# Minibinder substitutions against a ketosteroid isomerase-like protein

The target was a ketosteroid isomerase-like protein from Actinomycetes.

Target sequence: MPHANSREPRDVIEFLLQSLAGKDLVAVADLYADDAVVRQPFAKPEIVLTGRAEIEQFLGVLNRAPITLSPRDIQVHRTADPEVVVGEWDNDMTRTTDGATASMHNIAVFCVRDGRVAWSRDYHDHAVLAGLMS

Starting binder sequence: DDDDDDDDDDDKRDFLRLANELADVIEKYWETRDKKYLKEILEIKRKLLGFGKRRKRRNFYAYIVEALMLNPKYREVFEEAGKQ

Here is the predicted structure of the unmutated complex.
């Protein structure tokens, strides 16, 4: 049993996904373990982020894009492994330069230990995002 | 200069830090129009392009620059600095 944080993995991930709407995406990195590993297998090239510092800096780059995110329909499913949950959510996106909109469907697998993400595999619809960014 | 030797996680972290620093300096240029920032932008641009000449992770480095340049405010200044 973790001594520093008693929040369930599902509750941690619900909070994480709600935090994507914030103006400070960099703060989301605080929810990751120091040695966390994030993969985005559908990215071309595949994105692999090793450690909270890399995650923080990657989020810093994304935070500068002229796109706002509004997450909705967040569903976090428990699995047979109490540390592993599956999150499903949509992001409504608005391009701030001209108001263009799109919606992206997402699913990710998270491992949460001691109240922090130990690893994740994030499956985003990168084609929708790229279409809005061009 | 071997592909395996270039797989250092410190290089990836340094690149990401420089990309964020570039964005910060671009913001300062836009706020002040002080041409000293164009010089700093060019210097950082040269460092970032140095990472892109390495075979390992070349595509990742290009992806990060492209993601940053999605902001037209940054793209404009980045290209202007390249003409200095």
């Amino acid at each position: 049993m973790p001594h520093a944080n008693s929040r369930e993995p599902r509750d941690v991930i619900e909070f994480l996904l709600q935090s994507l709407a914030g103006k400070d995406l960099v703060a989301v990195a605080d929810l990751y373990a120091d040695d966390a590993v994030v993969r985005q297998p559908f990215a071309k090239p595949e994105i692999v982020l090793t450690g909270r510092a890399e995650i923080e800096q990657f989020l810093g780059v994304l935070n500068r894009a002229p796109i706002t995110l509004s997450p909705r329909d967040i569903q976090v499913h428990r699995t047979a492994d109490p540390e592993v949950v599956v999150g499903e959510w949509d992001n409504d996106m608005t391009r701030t330069t001209d108001g263009a909109t799109a919606s992206m469907h997402n699913i990710a697998v998270f491992c949460v230990r001691d109240g922090r993400v130990a690893w994740s595999r994030d499956y985003h619809d990168h084609a929708v995002l790229a279409g809005l960014m061009s | 200069d071997d592909d395996d030797d270039d797989d250092d996680d410190d290089d990836k972290r340094d690149f990401l830090r420089l990309a964020n620093e570039l964005a910060d300096v671009i913001e300062k240029y836009w706020e002040t129009r002080d041409k000293k920032y164009l010089k700093e932008i060019l210097e950082i641009k040269r460092k970032l392009l140095g990472f892109g000449k390495r075979r390992k992770r070349r595509n990742f480095y290009a992806y990060i620059v492209e993601a940053l340049m999605l902001n037209p405010k940054y793209r404009e200044v980045f290209e202007e600095a390249g003409k200095q």

All structures and effects described here were computed by comparing predicted complexes, and none was measured.

## 1. E66K

Once E66K was in the binder sequence, predicted affinity was higher. In helix 3, E66 had made no consistent contact with the target, whereas K66 rested against target M133. The longer hydrocarbon stretch of lysine probably offered the methionine a surface to pack against. The substitution was carried into the working design.

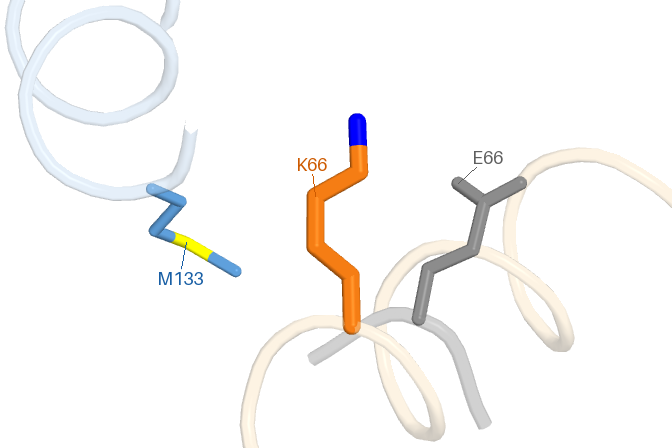
Binder E66K beside target M133, with the old side chain in gray, the new one in orange and target residues in blue. Each close-up shows one of several predicted models, with close polar atoms joined by dashes; a bond that most other predictions lack is treated as absent in the text.

## 2. Y63R

In predicted binding, the Y63R variant was impaired. The helix 3 tyrosine had lain against target F58, L62, L129 and M133, while arginine instead formed a hydrogen bond to the backbone of target K44. Binder N71 also lost its hydrogen bond to the target R64 backbone. One polar contact apparently could not replace a ring in a hydrophobic patch, and Y63 was retained.

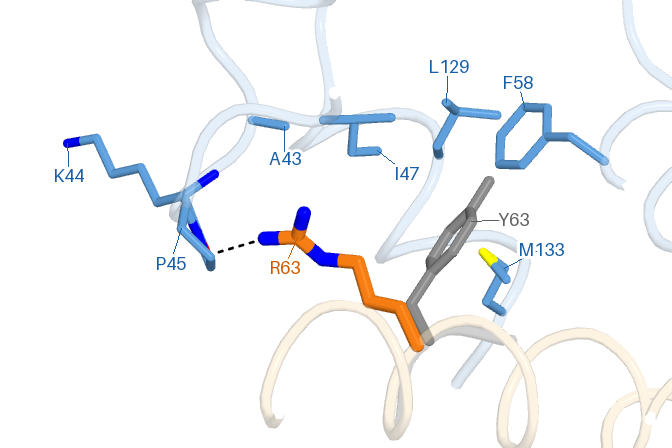
Binder Y63R with target A43, K44, P45, I47, F58, L129 and M133.

## 3. Y63P

With Y63P on the binder, computed affinity decreased sharply relative to the working design, and the variant could not be placed reliably on the target. Proline removed the ring that had met target F58, L62, L129 and M133. Lacking a backbone amide hydrogen, it may also have distorted helix 3. It was discarded.

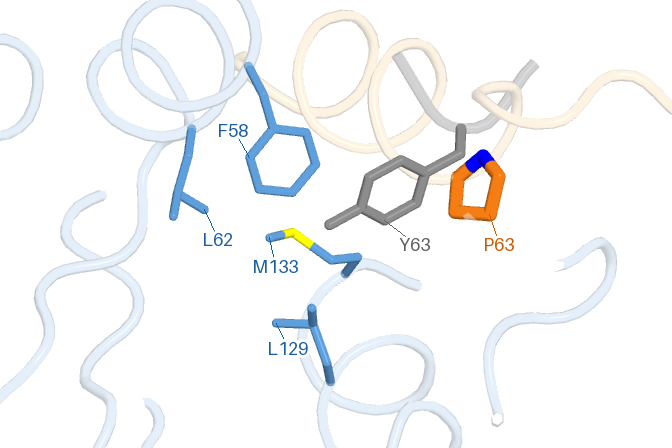
Binder Y63P with target F58, L62, L129 and M133.

## 4. Y74K

Y74K was predicted to be strongly affinity-reducing and was dropped. Y74, in helix 4, had leaned on target R64, whereas the lysine variant had no dependable binding mode. An aromatic ring can interact favorably with arginine, so replacing it with a like charge may have turned attraction into repulsion.

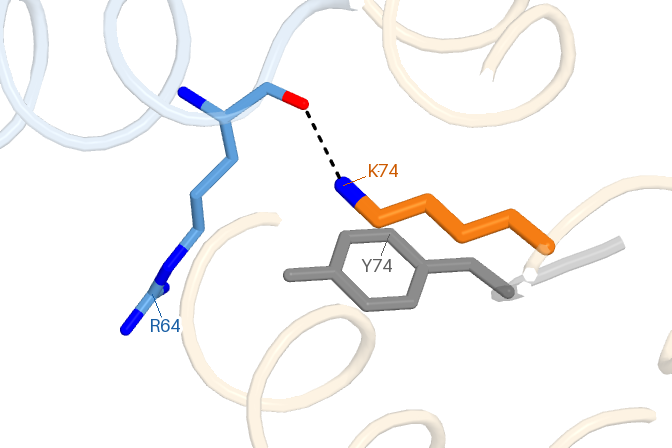
Binder Y74K with target R64.

## 5. K12I

According to the prediction, the K12I variant bound the target worse than the working design. K12, in helix 1, had donated a hydrogen bond to the backbone of target V48, and had both packed against and formed a salt bridge with target E54. Isoleucine only grazed these residues. Losing the polar contacts probably mattered in this background, and lysine stayed.

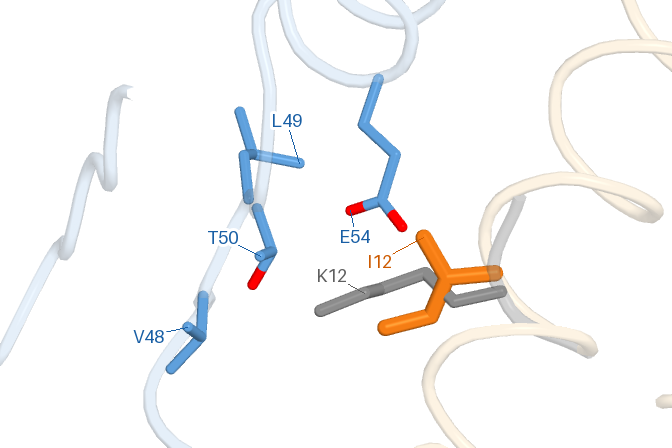
Binder K12I with target V48, L49, T50 and E54.

## 6. L16F

Once L16F was introduced, expected affinity was much lower. L16, in helix 1, had sat against target F58, but the variant yielded no trustworthy complex. Phenylalanine preserved the hydrophobic character, suggesting that its larger, rigid ring did not fit the space. Leucine was kept.

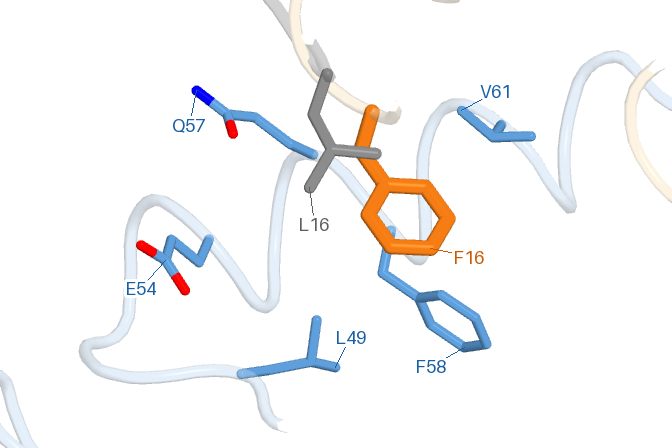
Binder L16F with target L49, E54, Q57, F58 and V61.

## 7. N20Q

As for modelled binding, the N20Q variant was severely impaired and was set aside. From helix 1, N20 had hydrogen-bonded to target R64 and to the backbone of target Q57 and V61, while lying against G60. With glutamine, the binder's placement was uncertain. The extra methylene may have pushed the amide out of register with these partners.

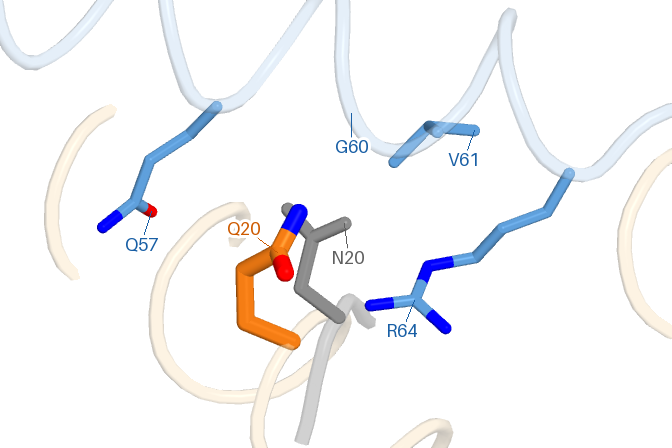
Binder N20Q, laid onto the earlier design's pose, with target Q57, G60, V61 and R64.

## 8. L68V

For variant L68V, predicted affinity fell far below that of the working design. L68, in helix 3, had contacted target V61 and R64, and no reliable arrangement emerged with valine. The shorter, β-branched residue may have failed to reach them, and it is also less favorable in a helix. L68 remained.

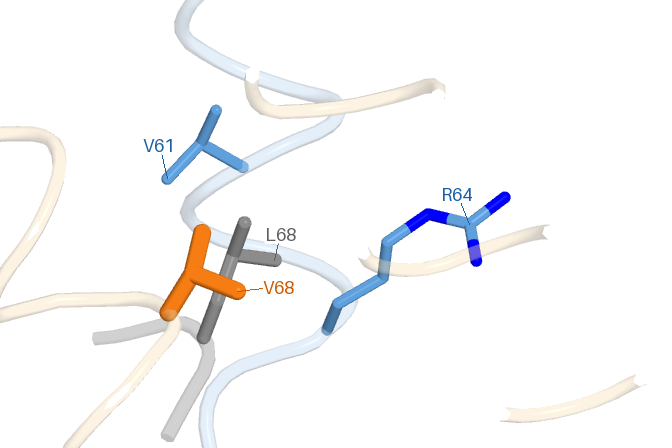
Binder L68V with target V61 and R64.

## 9. Y63F

Y63F was computed to be affinity-enhancing and joined E66K in the working design. Phenylalanine kept the tyrosine's contacts with target F58, L62 and M133, though not with L129, and binder R13 gained a hydrogen bond to the target T50 backbone. Together with the arginine and proline results, this suggested that the hydrophobic patch favored an aromatic ring without a polar hydroxyl.

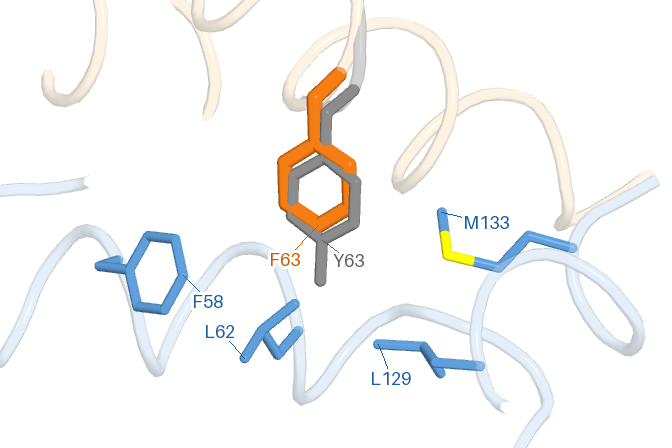
Binder Y63F with target F58, L62, L129 and M133.

## 10. N59G

The N59G variant was predicted to bind about as well as the working design and was not adopted. N59, in helix 3, had rested on target P45, which glycine scarcely reached. That contact seemed to contribute little in this background.

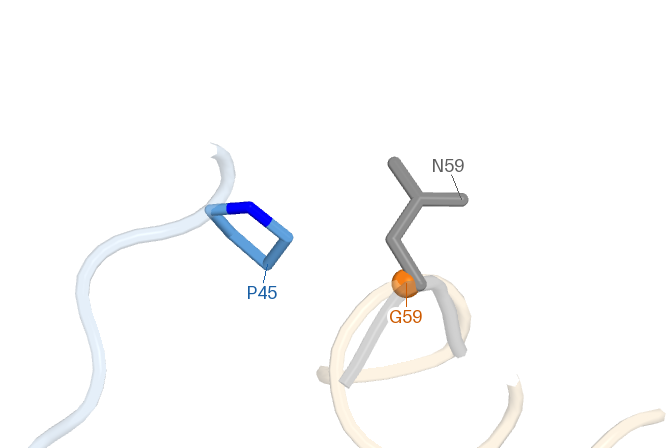
Binder N59G with target P45.

## 11. A19L

With A19L in the sequence, computed affinity was far lower. The helix 1 alanine had only brushed target V61, and the leucine variant could not be positioned with confidence. A light contact did not necessarily mean spare room, and leucine may have crowded the interface or the binder's own helices. Alanine was retained.

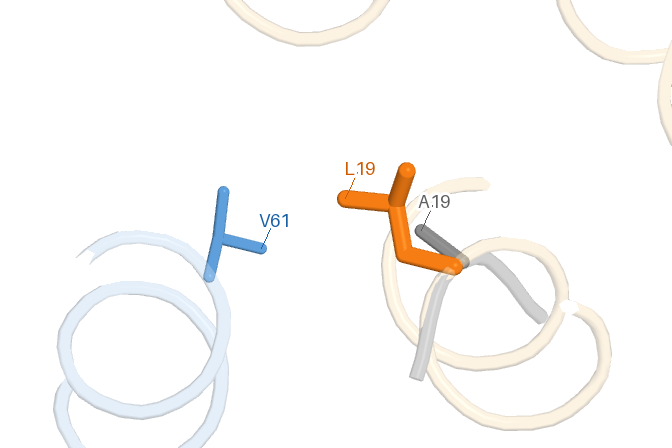
Binder A19L with target V61.

## 12. K12I

In predicted binding, K12I was essentially neutral when retested with F63 present. Isoleucine again gave up the lysine's interactions with target V48 and E54. This time binder R13 traded its hydrogen bond to target T50 for packing against E54, binder L16 met target F58, and binder N59 hydrogen-bonded to the target K44 backbone, although binder N20 left target G60. The new contacts may have offset a loss that was costly in step 5. K12 was kept.

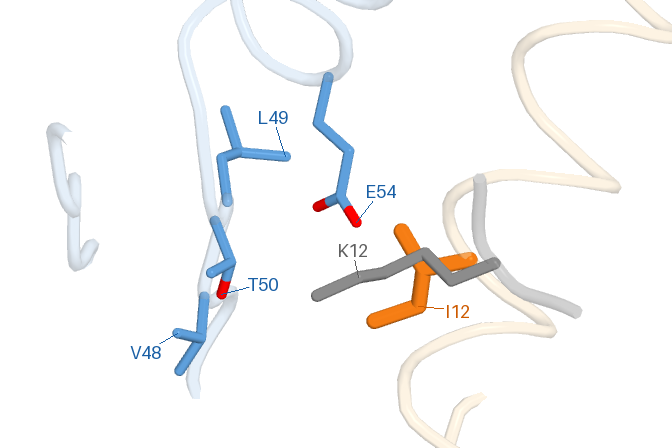
Binder K12I with target V48, L49, T50 and E54.

## 13. L16F

When L16F was retested, modelled affinity decreased sharply relative to the working design. Although L16 now only skimmed target E54, Q57 and F58, phenylalanine again left the binding mode unresolved. The same result in two backgrounds supported a size or shape limit here, and the substitution was rejected.

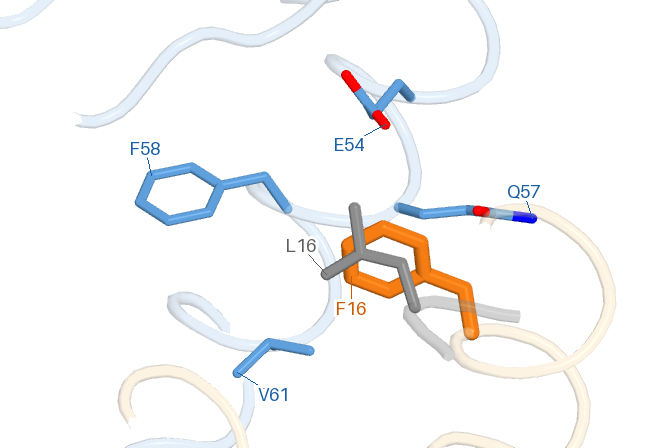
Binder L16F with target E54, Q57, F58 and V61.

## 14. I64L

I64L was predicted to be affinity-enhancing and was carried forward. Both isomers packed from helix 3 against target F58 and V61. Binder L16 gained packing with target F58, while binder K12 lost its packing with target E54, R13 its hydrogen bond to target T50, and N20 its contact with target G60. These shifts did not clearly explain the gain, although leucine's shape and greater helix propensity may have helped.

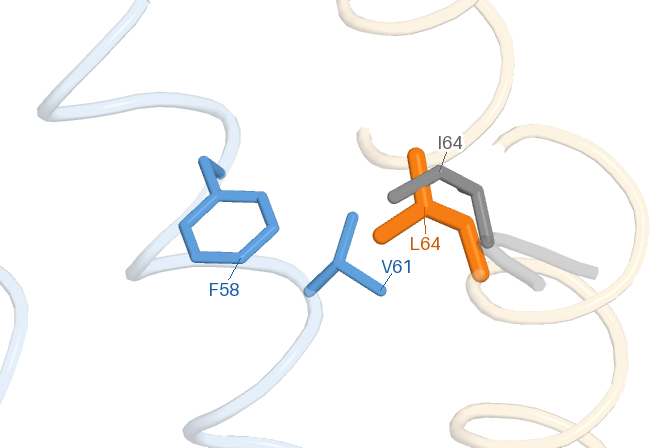
Binder I64L with target F58 and V61.

## 15. L70F

According to the prediction, the L70F variant bound far worse than the working design and was discarded. L70, in helix 3, had nestled among target P66, I67, R95 and M133. Phenylalanine kept these contacts except for I67, and binder F63 came away from target F58. The bulkier ring may have displaced the helix from the hydrophobic patch.

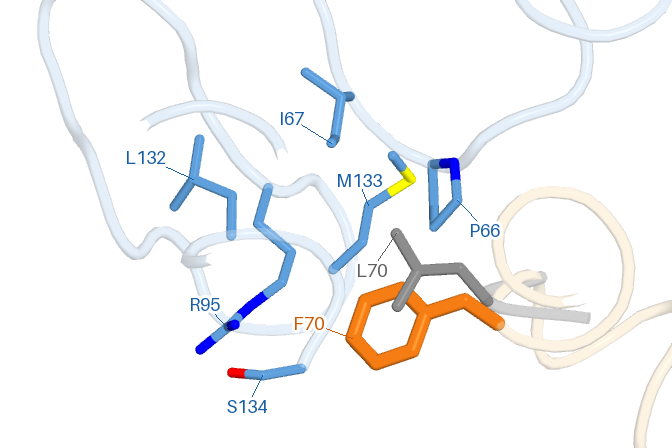
Binder L70F with target P66, I67, R95, L132, M133 and S134.

## 16. N59G

Once N59G was added to the design containing L64, expected affinity was much lower. N59 had made only marginal contact with target K44 and P45, and glycine merely grazed K44, but the wider interface shifted. Binder F60 gained a backbone hydrogen bond with target K44, while binder F63 and A67 met target A130 and A65, respectively. Lost were the hydrogen bond from binder N20 to target Q57, the salt bridge from binder D24 to target R64, and the packing of binder F63 on target F58.

Glycine's flexibility may have allowed this shift, though the contacts did not reveal why step 10 had differed. N59 stayed.

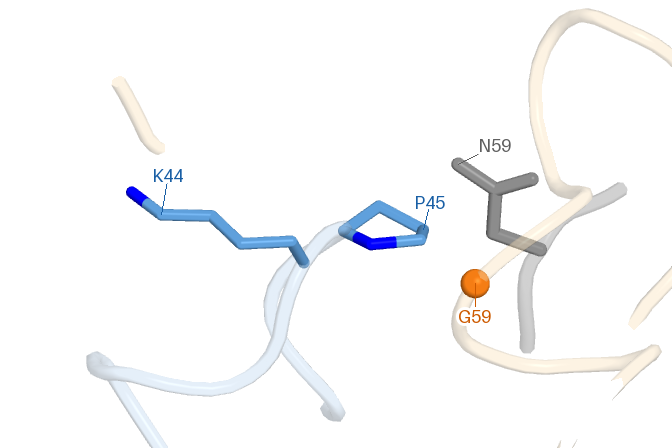
Binder N59G with target K44 and P45.

## 17. L70V

In computed binding, the L70V variant was about unchanged and was not adopted. Valine retained target P66, R95 and M133 but lost I67. Because phenylalanine had also lost I67, its penalty more likely arose from bulk and the separation of binder F63 from target F58.

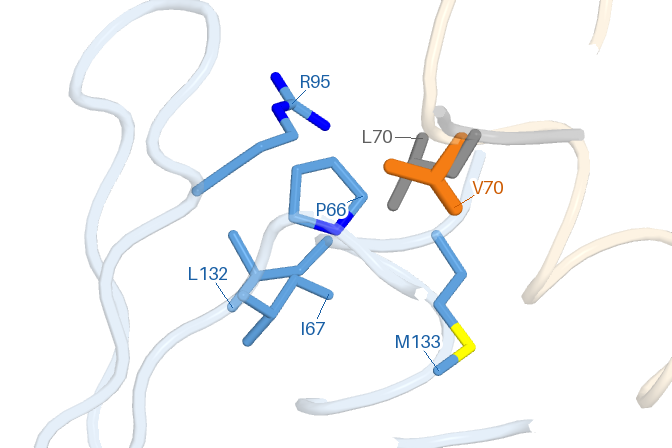
Binder L70V with target P66, I67, R95, L132 and M133.

## Final design and the target's preferences

The best design carried Y63F/I64L/E66K and was predicted, with a confident interface, to bind far better than the starting sequence.

Final binder sequence: DDDDDDDDDDDKRDFLRLANELADVIEKYWETRDKKYLKEILEIKRKLLGFGKRRKRRNFYAFLVKALMLNPKYREVFEEAGKQ

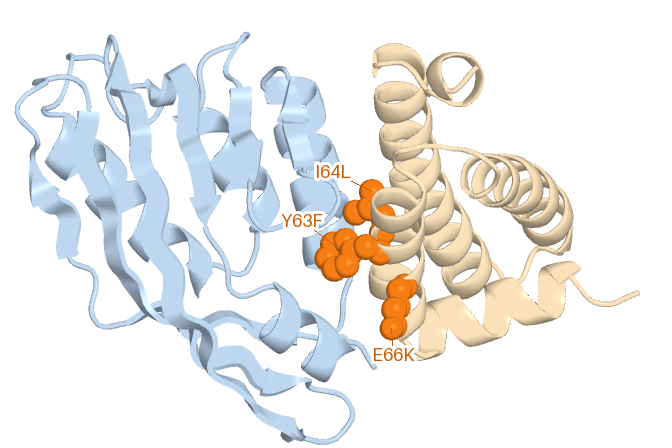
The final complex, with the target in pale blue, the binder in pale orange and side chains that differ from the start as orange spheres.

The predictions favored a closely fitted, largely hydrophobic face on binder helix 3. This comprised phenylalanine at position 63 against target F58, L62, L129 and M133, leucine at 64 against F58 and V61, and leucine at 68 against V61 and R64. Binder F60, never varied, covered target I47 and F58. Near target M133, lysine was preferred to glutamate at binder position 66, and either leucine or valine suited position 70.

On helix 1, the predictions favored leucine at 16, a small residue at 19, and asparagine at 20, which hydrogen-bonded to the target Q57 backbone. Binder K12 and R13 formed salt bridges with target E54, although the need for K12 depended on the background. Target R64 was engaged by the charge of binder D24, a hydrogen bond from binder N71 to its backbone, and the ring of binder Y74. Of these three, only Y74 was varied.

In the binder, the predictions disfavored extra bulk at 16, 19 and 70, a longer amide at 20, valine at 68, arginine or proline at 63, and lysine at 74. Glycine at 59 was at best neutral, so even a position with little direct contact needed testing in the current background.